Reading a nanobody interface with a Xanthomonadales methyltransferase domain protein

The target is a methyltransferase type 12 domain-containing protein from Xanthomonadales, or possibly one domain of it: MWRPSERWYFRVGRSALRLVRVAEQVSGLERISSVLDLPCGHGRVSRHLRAAYPDAALYFCDINTGGADFCAQAFRGQAIHSKPELTEVDLPQVDLIWVGSLFTHVDIDRTRRWLHYLCERLNPGGVLVATVHGPWSQRMHEAHYPMIDPDTWQRILASYQTTGYGYAPYPGGAIGDYGISLSTSETIIGLVRGIPGVRLAGYLERGWADNHDVVMIAKEDRDRPWTPDFPV

The starting binder is a nanobody (VHH): EVQLVESGGGLVQAGGSLRLSCAASGFTVSKYWMGWYRQAPGKQRVVVASINKEGKTDYPDSVKGRFTISRDNAKNTVYLQMNSLKPEDTAVYYCAKVDWEDFEIRFHWGQGTQVTVSS

A model of the two together, with the target as the first chain:
């Protein structure tokens, strides 16, 4: 079949922008001067980031080098060509990192390592916004994903139910070791609590396009401690 | 203009063999993740074989050892060799080009070919 409607595509971008605005408020940052979009694809979120931050340094990172290069040209920024192991990519220090639909496709060990690594790439006071597959994404998969055979899906569910994280690679995958994961909020929050120098700034179930759960992680600024300005 | 045309389906006795073909146009099969999927009446479409750009293949346990995916790059064609067929293999079989763009999986399907395995 063909891709979801154009309305869904634009909804994804607008939803991401709303999340970035919330992240800015809960981080305590007065100004966002640098942004990393990872993975940027062909710019469904990048276009909104450039519009929201017209003067910021924007970095567009993807293992699909064509997408990263396109975003850099189209939205006046810098391309970064990613690798299967993200910790081997030399990423800049930035104020805000958007991570859409990356942790939805990797195991818990990569999620732990890469969250830690990305938090290290935040400037003091910066914020990371990442999406994950929560319980609603489980229901979406059961309706629409022919990629994983039923026996493998049951193994993912069993691990998810007993440990809070389920994962299996896609069969013969087109992109290395990527697959599908499910995670509970308890597991994701637990991973965040294991990262030194950061705080959990938010967790929003179905926060991205009424599908992915969203976690927001703020980096401490020892010279300017965060204050709670975010309205409830 | 992506087109996939499956052929080679039909009626076969249990224990028999069939070879399905998927002729592709509008793209080069060796540059993409290609797969065979099947859909029995009232069931969801599910993967039965895949081959990636590097030629690595994968199969679910239900068909492993009986089904083999291959490709002929000169003919831009993907094959599914099905041996030791069982009545449970009865389904419409689809060839698919699988794109991974913007961390979104997209399928380009053929029209399907019916395989019926009689006991």
């Amino acid at each position: 079949m063909w891709r979801p409607s154009e309305r869904w595509y634009f909804r994804v971008g607008r939803s991401a922008l709303r999340l970035v605005r919330v992240a800015e408020q809960v981080s305590g940052l007065e100004r966002i001067s640098s942004v990393l979009d990872l993975p940027c694809g062909h710019g469904r979120v990048s276009r909104h980031l450039r519009a929201a931050y017209p003067d910021a340094a924007l970095y567009f990172c993807d293992i699909n080098t064509g997408g990263a290069d396109f975003c850099a040209q189209a939205f006046r920024g810098q391309a970064i060509h990613s690798k299967p192991e993200l910790t081997e990519v030399d990423l800049p220090q930035v104020d805000l990192i958007w991570v859409g639909s990356l942790f939805t496709h990797v195991d818990i060990d990569r999620t732990r390592r890469w969250l830690h690594y990305l938090c290290e790439r935040l400037n003091p006071g910066g914020v990371l916004v990442a999406t994950v597959h929560g319980p609603w994404s489980q229901r979406m998969h059961e309706a629409h994903y022919p990629m994983i055979d039923p026996d493998t899906w049951q193994r993912i569910l069993a691990s998810y139910q007993t440990t809070g994280y389920g994962y299996a690679p896609y069969p013969g995958g087109a992109i290395g070791d990527y697959g599908i994961s499910l995670s509970t909020s308890e597991t994701i929050i637990g991973l965040v609590r294991g990262i030194p120098g950061v705080r959990l700034a938010g967790y929003l179930e179905r926060g991205w396009a009424d599908n992915h759960d969203v976690v927001m992680i703020a980096k401490e600024d020892r010279d300017r401690p965060w204050t709670p300005d975010f309205p409830v | 203009e992506v087109q996939l045309v499956e052929s080679g389906g039909g009626l076969v006795q249990a224990g028999g063999s069939l070879r399905l073909s998927c002729a592709a146009s509008g793209f080069t099969v060796s540059k993409y993740w290609m797969g065979w999927y099947r859909q029995a009446p009232g069931k969801q479409r599910v993967v039965v074989a895949s081959i990636n750009k590097e030629g690595k293949t994968d199969y679910p346990d239900s068909v492993k050892g009986r089904f083999t995916i291959s490709r002929d790059n000169a003919k831009n064609t993907v094959y599914l060799q099905m041996n030791s067929l069982k009545p449970e293999d009865t389904a419409v079989y689809y060839c698919a080009k699988v794109d991974w763009e913007d961390f979104e999986i997209r399928f380009h399907w053929g029209q399907g070919t019916q395989v019926t395995v009689s006991s």

Residues are numbered sequentially along each chain, not by an antibody scheme. All structures and changes in binding described here are computed predictions, and none is a measurement.

The site consists mostly of target loops. The binder's CDR3 meets the stretch from Pro39 to Arg44 and a patch around Ser101, His105 and Tyr178. CDR1 and CDR2 face the loop from Tyr170 to Ile175, while framework residues cover the target's Pro146 and Met147. Each variant is compared with the current lead, which at first is the starting design.

What happens when E101R and D102Y replace two acidic residues in CDR3? The pair is predicted to be very harmful. In the lead, the binder's Glu101 only grazes the target's His42, but Asp102 hydrogen bonds to both its side chain and its backbone. The variant cannot be placed reliably, so the charge reversal and the bulky ring are both suspects.

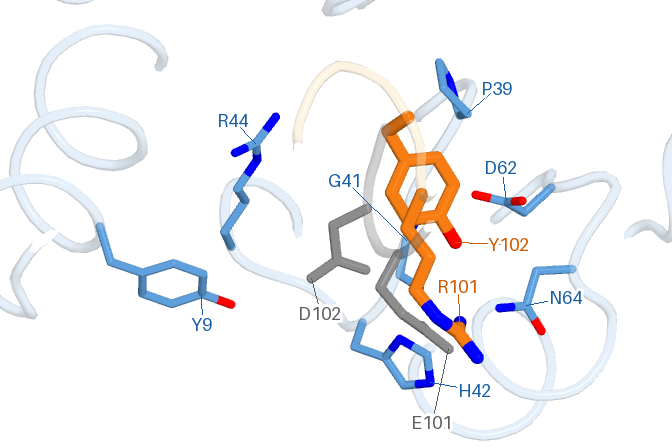
E101R and D102Y are overlaid on the lead's pose near target Gly41, His42 and Arg44, with old side chains gray, new ones orange and target residues blue. These views use one predicted model apiece and draw its polar contacts as dashes; the text goes by what most predictions agree on, which may be fewer bonds.

How does W33I in CDR1 fare alongside F107W in CDR3? This variant is predicted to be harmful. The lead's Trp33 lies against target Met147, Tyr170, Pro171 and Ala174, and its Phe107 covers Pro146 and Met147. Both positions stay hydrophobic, which suggests that shape matters, although the new arrangement is uncertain.

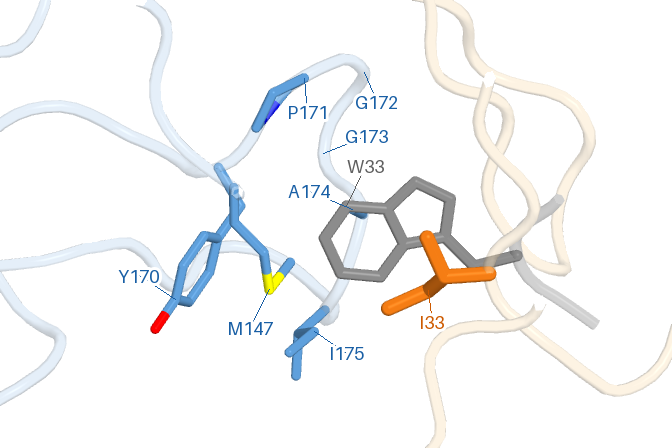
W33I is shown beside target Met147, Tyr170, Pro171 and Ala174.

What if F107W comes with its CDR3 neighbor R106G? Together they are predicted to be very harmful. Glycine removes a positive charge close to the target's Arg3, which might relieve repulsion. It may also loosen the loop just where a larger ring must fit, but there is no dependable structure to check this against.

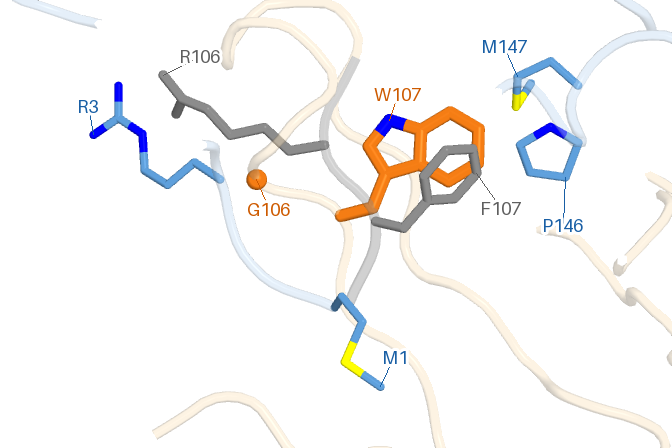
R106G and F107W are overlaid on the lead's pose near target Met1, Arg3, Pro146 and Met147.

What do two leucines, W33L in CDR1 and D102L in CDR3, do? They are predicted to be harmful. Leucine offers neither the broad face that Trp33 presents near the target's Tyr170 nor the polar group that Asp102 presents to His42. Where the leucines settle is unresolved.

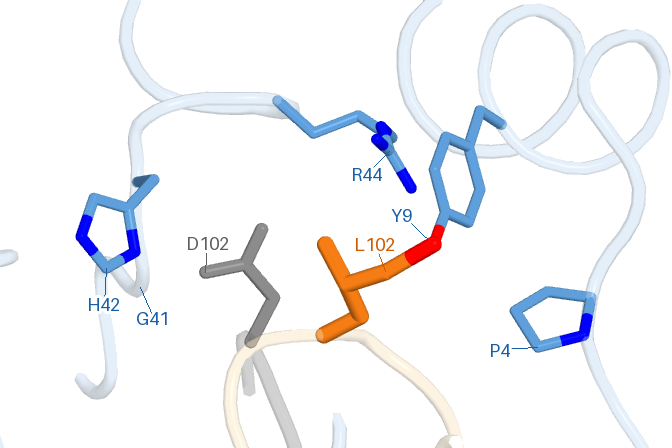
D102L is shown with target Gly41, His42 and Arg44.

How about K56Y in CDR2 with E104I in CDR3? The effect is predicted to be very harmful. The binder's Lys56 hardly reaches target Gly172, whereas Glu104 forms a salt bridge with target Arg44. Losing that charge pair is a plausible cause, though the variant yields no trustworthy model of the complex.

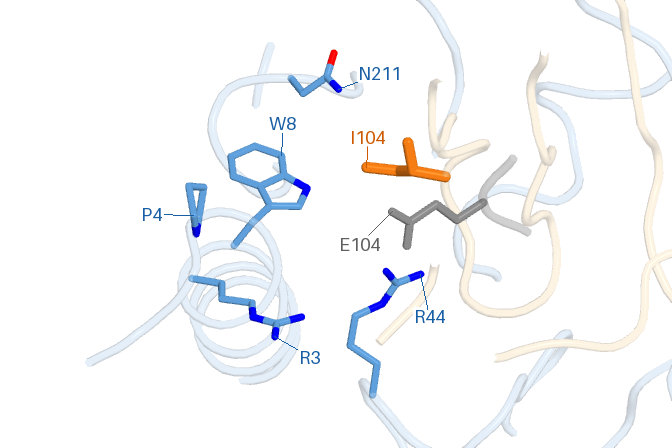
E104I is shown with target Trp8 and Arg44.

What follows from W33S in CDR1 and D58W in CDR2? This combination is predicted to be helpful, and it becomes the current lead. Ser33 gives up most of the tryptophan's packing but hydrogen bonds to the backbone of target Ala174. Trp58 loses the aspartate's bond to the Gly172 backbone, still rests on Pro171 and Gly172, and reaches target Asp149, which the binder's Val46 now also touches. A small hydroxyl may suit this loop's accessible backbone, but either substitution could supply the gain.

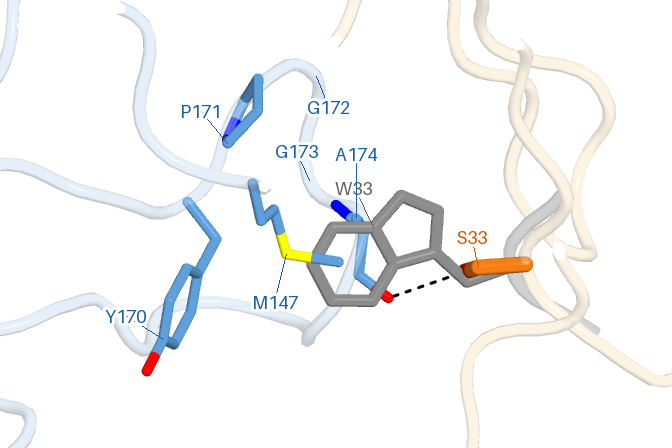
W33S is shown beside target Met147 and the loop from Tyr170 to Ala174.

And if W58D restores the CDR2 aspartate while I105V shortens a CDR3 side chain? The change is predicted to be helpful. Asp58 recovers its hydrogen bond to target Gly172, and Val105 sits against Met147 and Tyr170 as isoleucine does. The backbone of the binder's Phe103 gains a bond to target His105, while Val46 leaves Asp149. The restored bond may outweigh the tryptophan's packing, though valine could contribute too. The current lead now carries W33S and I105V.

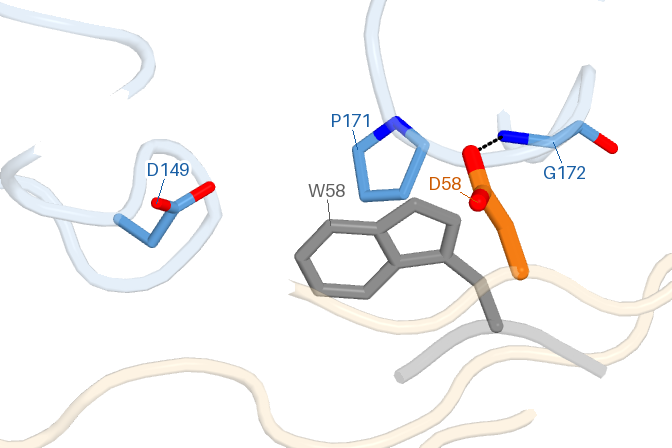
W58D is shown with target Asp149, Pro171 and Gly172.

What comes of D58F in CDR2 with E101L in CDR3? These substitutions are predicted to be very harmful. Both trade a carboxylate for a hydrophobic group, and phenylalanine cannot make the side-chain bond to target Gly172. Yet Trp58 lacks that bond in an earlier lead, so its loss is an incomplete explanation, and the variant's placement is too uncertain to add more.

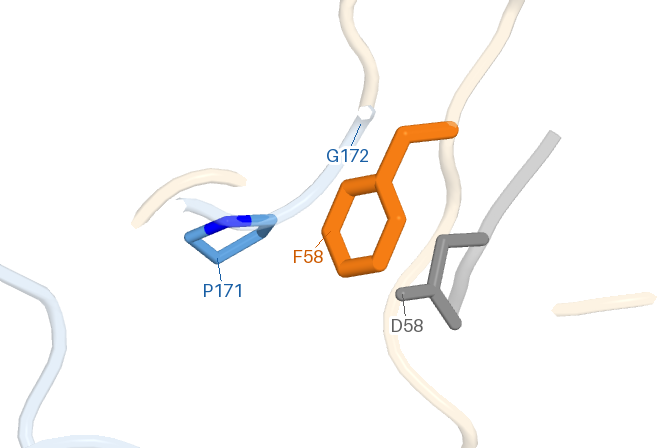
D58F is shown with target Pro171 and Gly172.

How does the lead respond to S33V in CDR1 and W100F in CDR3? The result is predicted to be very harmful. Valine lacks the hydroxyl that bonds to target Ala174, and phenylalanine shrinks the ring that lies among target His105, Tyr170, Ile175 and Tyr178. No clear binding arrangement emerges, and either loss could matter.

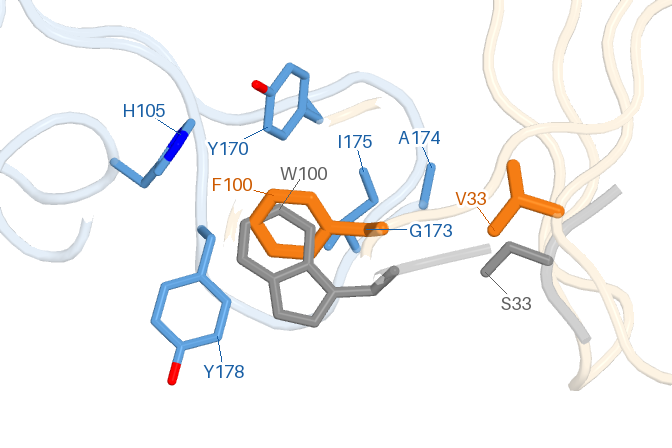
S33V and W100F are shown with target His105, Tyr170, Ala174, Ile175 and Tyr178.

What about W100Q and F103I, both in CDR3? They are predicted to be very harmful. The lead's Phe103 nestles against target Pro39, Ser101, Leu102 and Tyr178, the last of which also touches Trp100. Removing both rings probably strips much of the loop's packing, although the new contacts cannot be assigned.

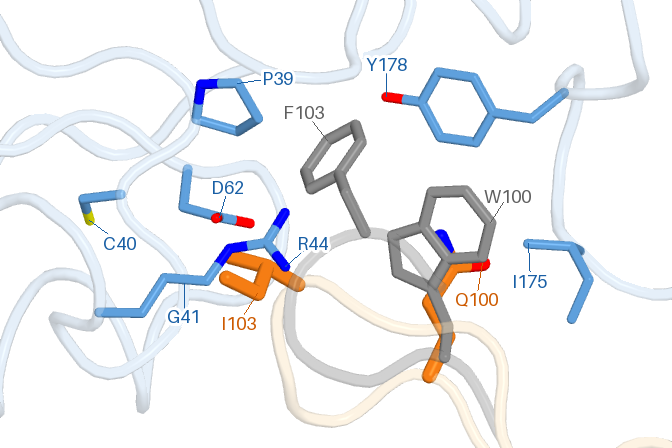
W100Q and F103I are overlaid on the lead's pose near target Pro39, Ile175 and Tyr178.

What if W100F in CDR3 is paired with S33F in CDR1? This pairing is predicted to be very harmful. Again the hydroxyl facing target Ala174 disappears as the ring at binder position 100 shrinks, and the complex is poorly defined. Bulk at position 33 is unlikely to be the whole reason, since the starting design accommodates tryptophan there.

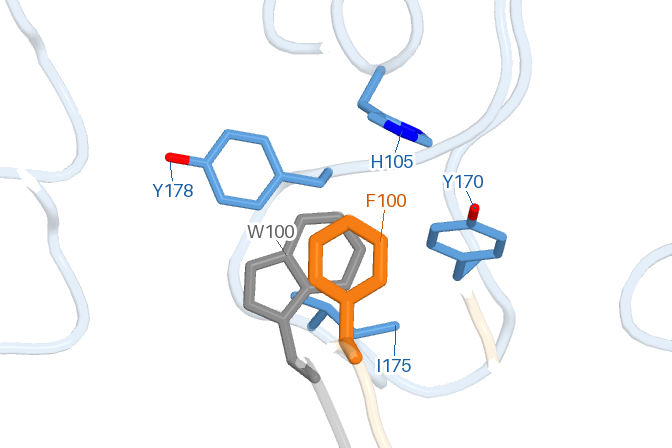
W100F is shown among target His105, Tyr170, Ile175 and Tyr178.

How do D99F and E104I in CDR3 compare with the lead? They are predicted to be harmful. Asp99 has no steady partner on the target, and Phe99 only brushes Ile175. Ile104 keeps the glutamate's contact with target Trp8 but loses the salt bridge to Arg44. Nearby, the binder's Asp102 shifts its packing from Arg44 to Gly41 and His42, and Phe103 loses its bond to His105. Both variants containing E104I fall behind, which suggests that the charge pair matters.

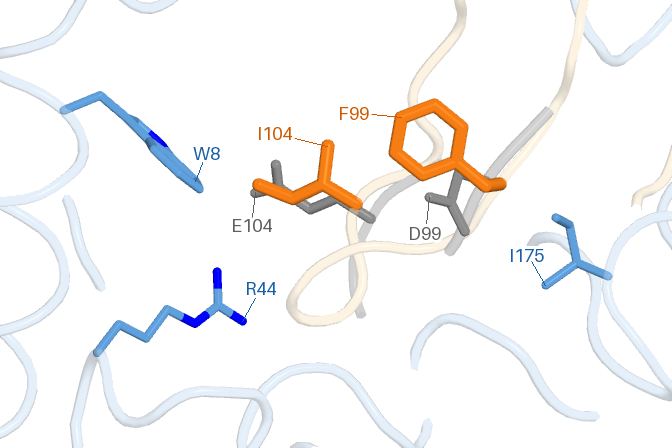
D99F and E104I are shown with target Trp8, Arg44 and Ile175.

What is the effect of N52S in CDR2 with D99E in CDR3? It is predicted to be harmful. Asn52 hydrogen bonds to the backbone of target Gly172 and Gly173, which the shorter serine scarcely reaches, and Glu99 merely skims Ile175. The binder's Ser50 and Asp102 gain bonds to Pro171 and His42, respectively, but Phe103 loses its bond to His105 and Trp109 leaves Pro146. Asparagine's reach may be what holds the glycine-rich loop.

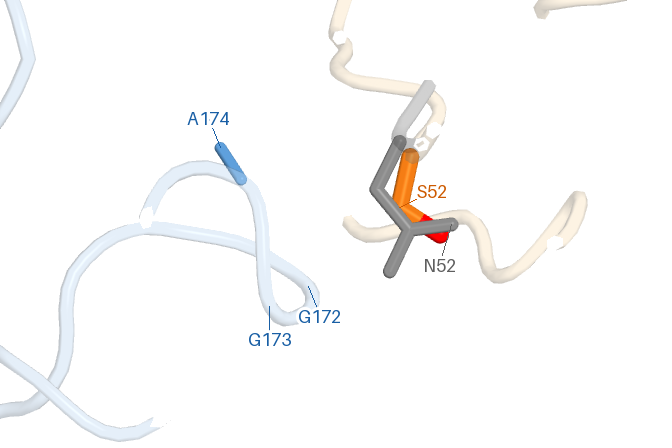
N52S is shown beside target Gly172, Gly173 and Ala174.

What happens when D102Q and F103N put two amides in CDR3? The variant is predicted to be helpful and becomes the current lead. Gln102 loses the bond to the backbone of target His42 but keeps its packing and main-chain bond with Arg44. Asn103 gives up target Leu102 and Tyr178, retains Pro39 and the His105 bond, and adds hydrogen bonds to Ser101 through both side chain and backbone. The binder's Val46 also regains Asp149. Polar pairing may repay the lost aromatic surface, though neither substitution is tested alone.

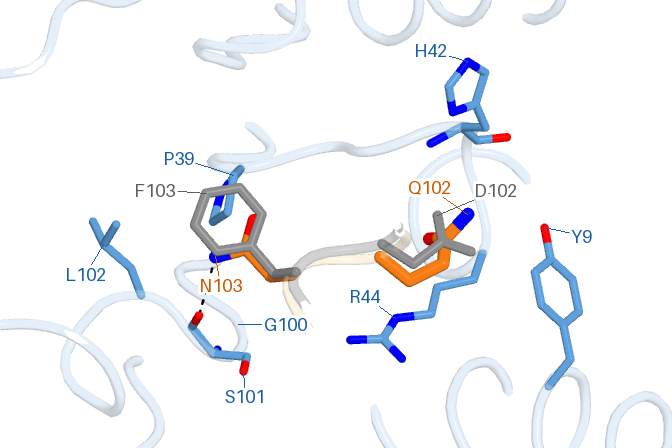
D102Q and F103N are shown with target Pro39, His42, Arg44, Ser101 and Leu102.

Where do W100H and F107T in CDR3 leave the design? The pair is predicted to be very harmful. Smaller, more polar groups replace the rings that cover the target's Ile175 and Tyr178 on one side and Pro146 and Met147 on the other. Lost hydrophobic burial is a reasonable inference, though the variant has no reliable position on the target.

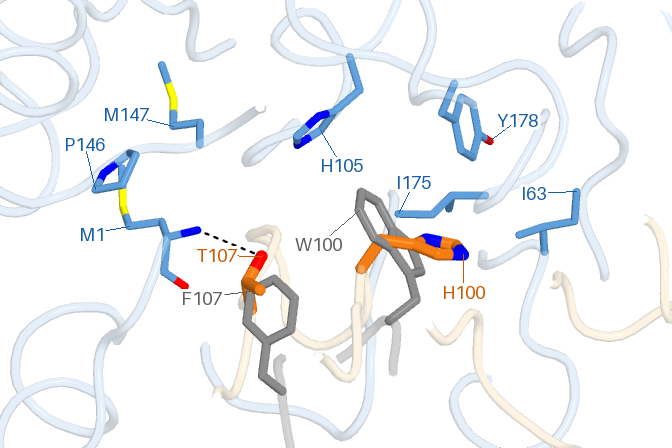
W100H and F107T are shown with target His105, Pro146, Met147, Ile175 and Tyr178.

What does W100F do together with Q102D in the same loop? This variant is predicted to be harmless, faring about the same as the current lead, which stays. Phe100 loses target Tyr170 but keeps His105, Ile175 and Tyr178, and Asp102 meets Arg44 just as glutamine does. This casts suspicion on position 33 in the earlier W100F variants, although their CDR3 also differs at position 103.

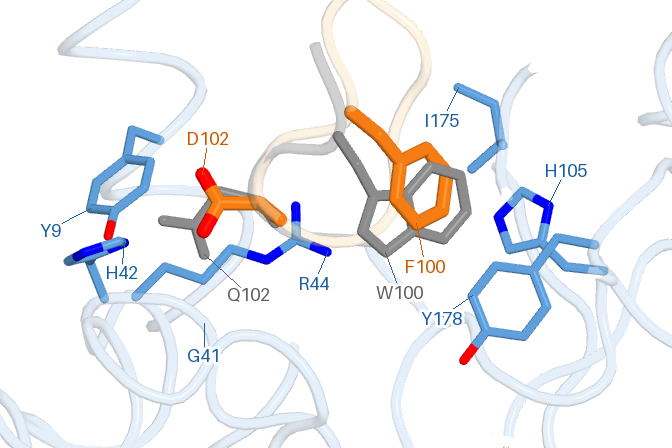
W100F and Q102D are shown with target Arg44, His105, Ile175 and Tyr178.

The best design overall carries W33S, D102Q, F103N and I105V, and is predicted to bind far better than the start: EVQLVESGGGLVQAGGSLRLSCAASGFTVSKYSMGWYRQAPGKQRVVVASINKEGKTDYPDSVKGRFTISRDNAKNTVYLQMNSLKPEDTAVYYCAKVDWEQNEVRFHWGQGTQVTVSS

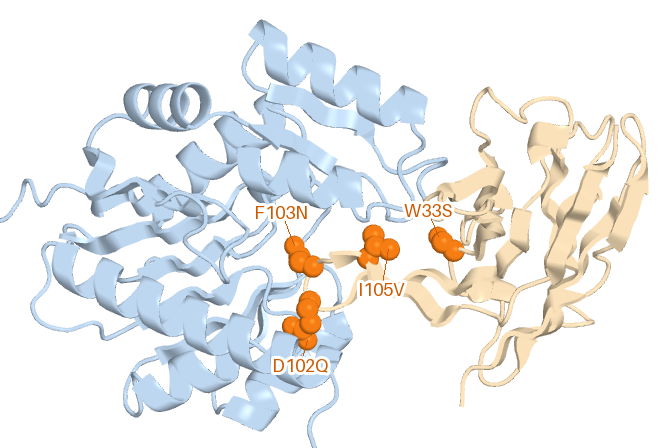
The final complex is shown with the target pale blue, the binder pale orange and the side chains that differ from the start as orange spheres.

The predictions favor a binder that meets the target's Gly172 to Ala174 backbone with compact polar side chains: Ser33, Asn52 and Asp58. In CDR3 they favor an aromatic ring at position 100, either tryptophan or, in a suitable setting, phenylalanine, against target His105, Ile175 and Tyr178. They also favor Asn103 bonding to target Ser101 and a negative charge at position 104 for target Arg44, with glutamine or aspartate at position 102. The target's Pro146 and Met147 take hydrophobic cover from the binder's Tyr37, Val47, Val98, Val105, Phe107 and Trp109.

The predictions disfavor variants that replace the binder's Ser33 or Glu104 with hydrophobic residues, shorten Asn52, make position 100 polar, put leucine or tyrosine at 102, or exchange Glu101 or Phe107. Because the substitutions come in pairs, each of these preferences is an inference about a residue in its setting.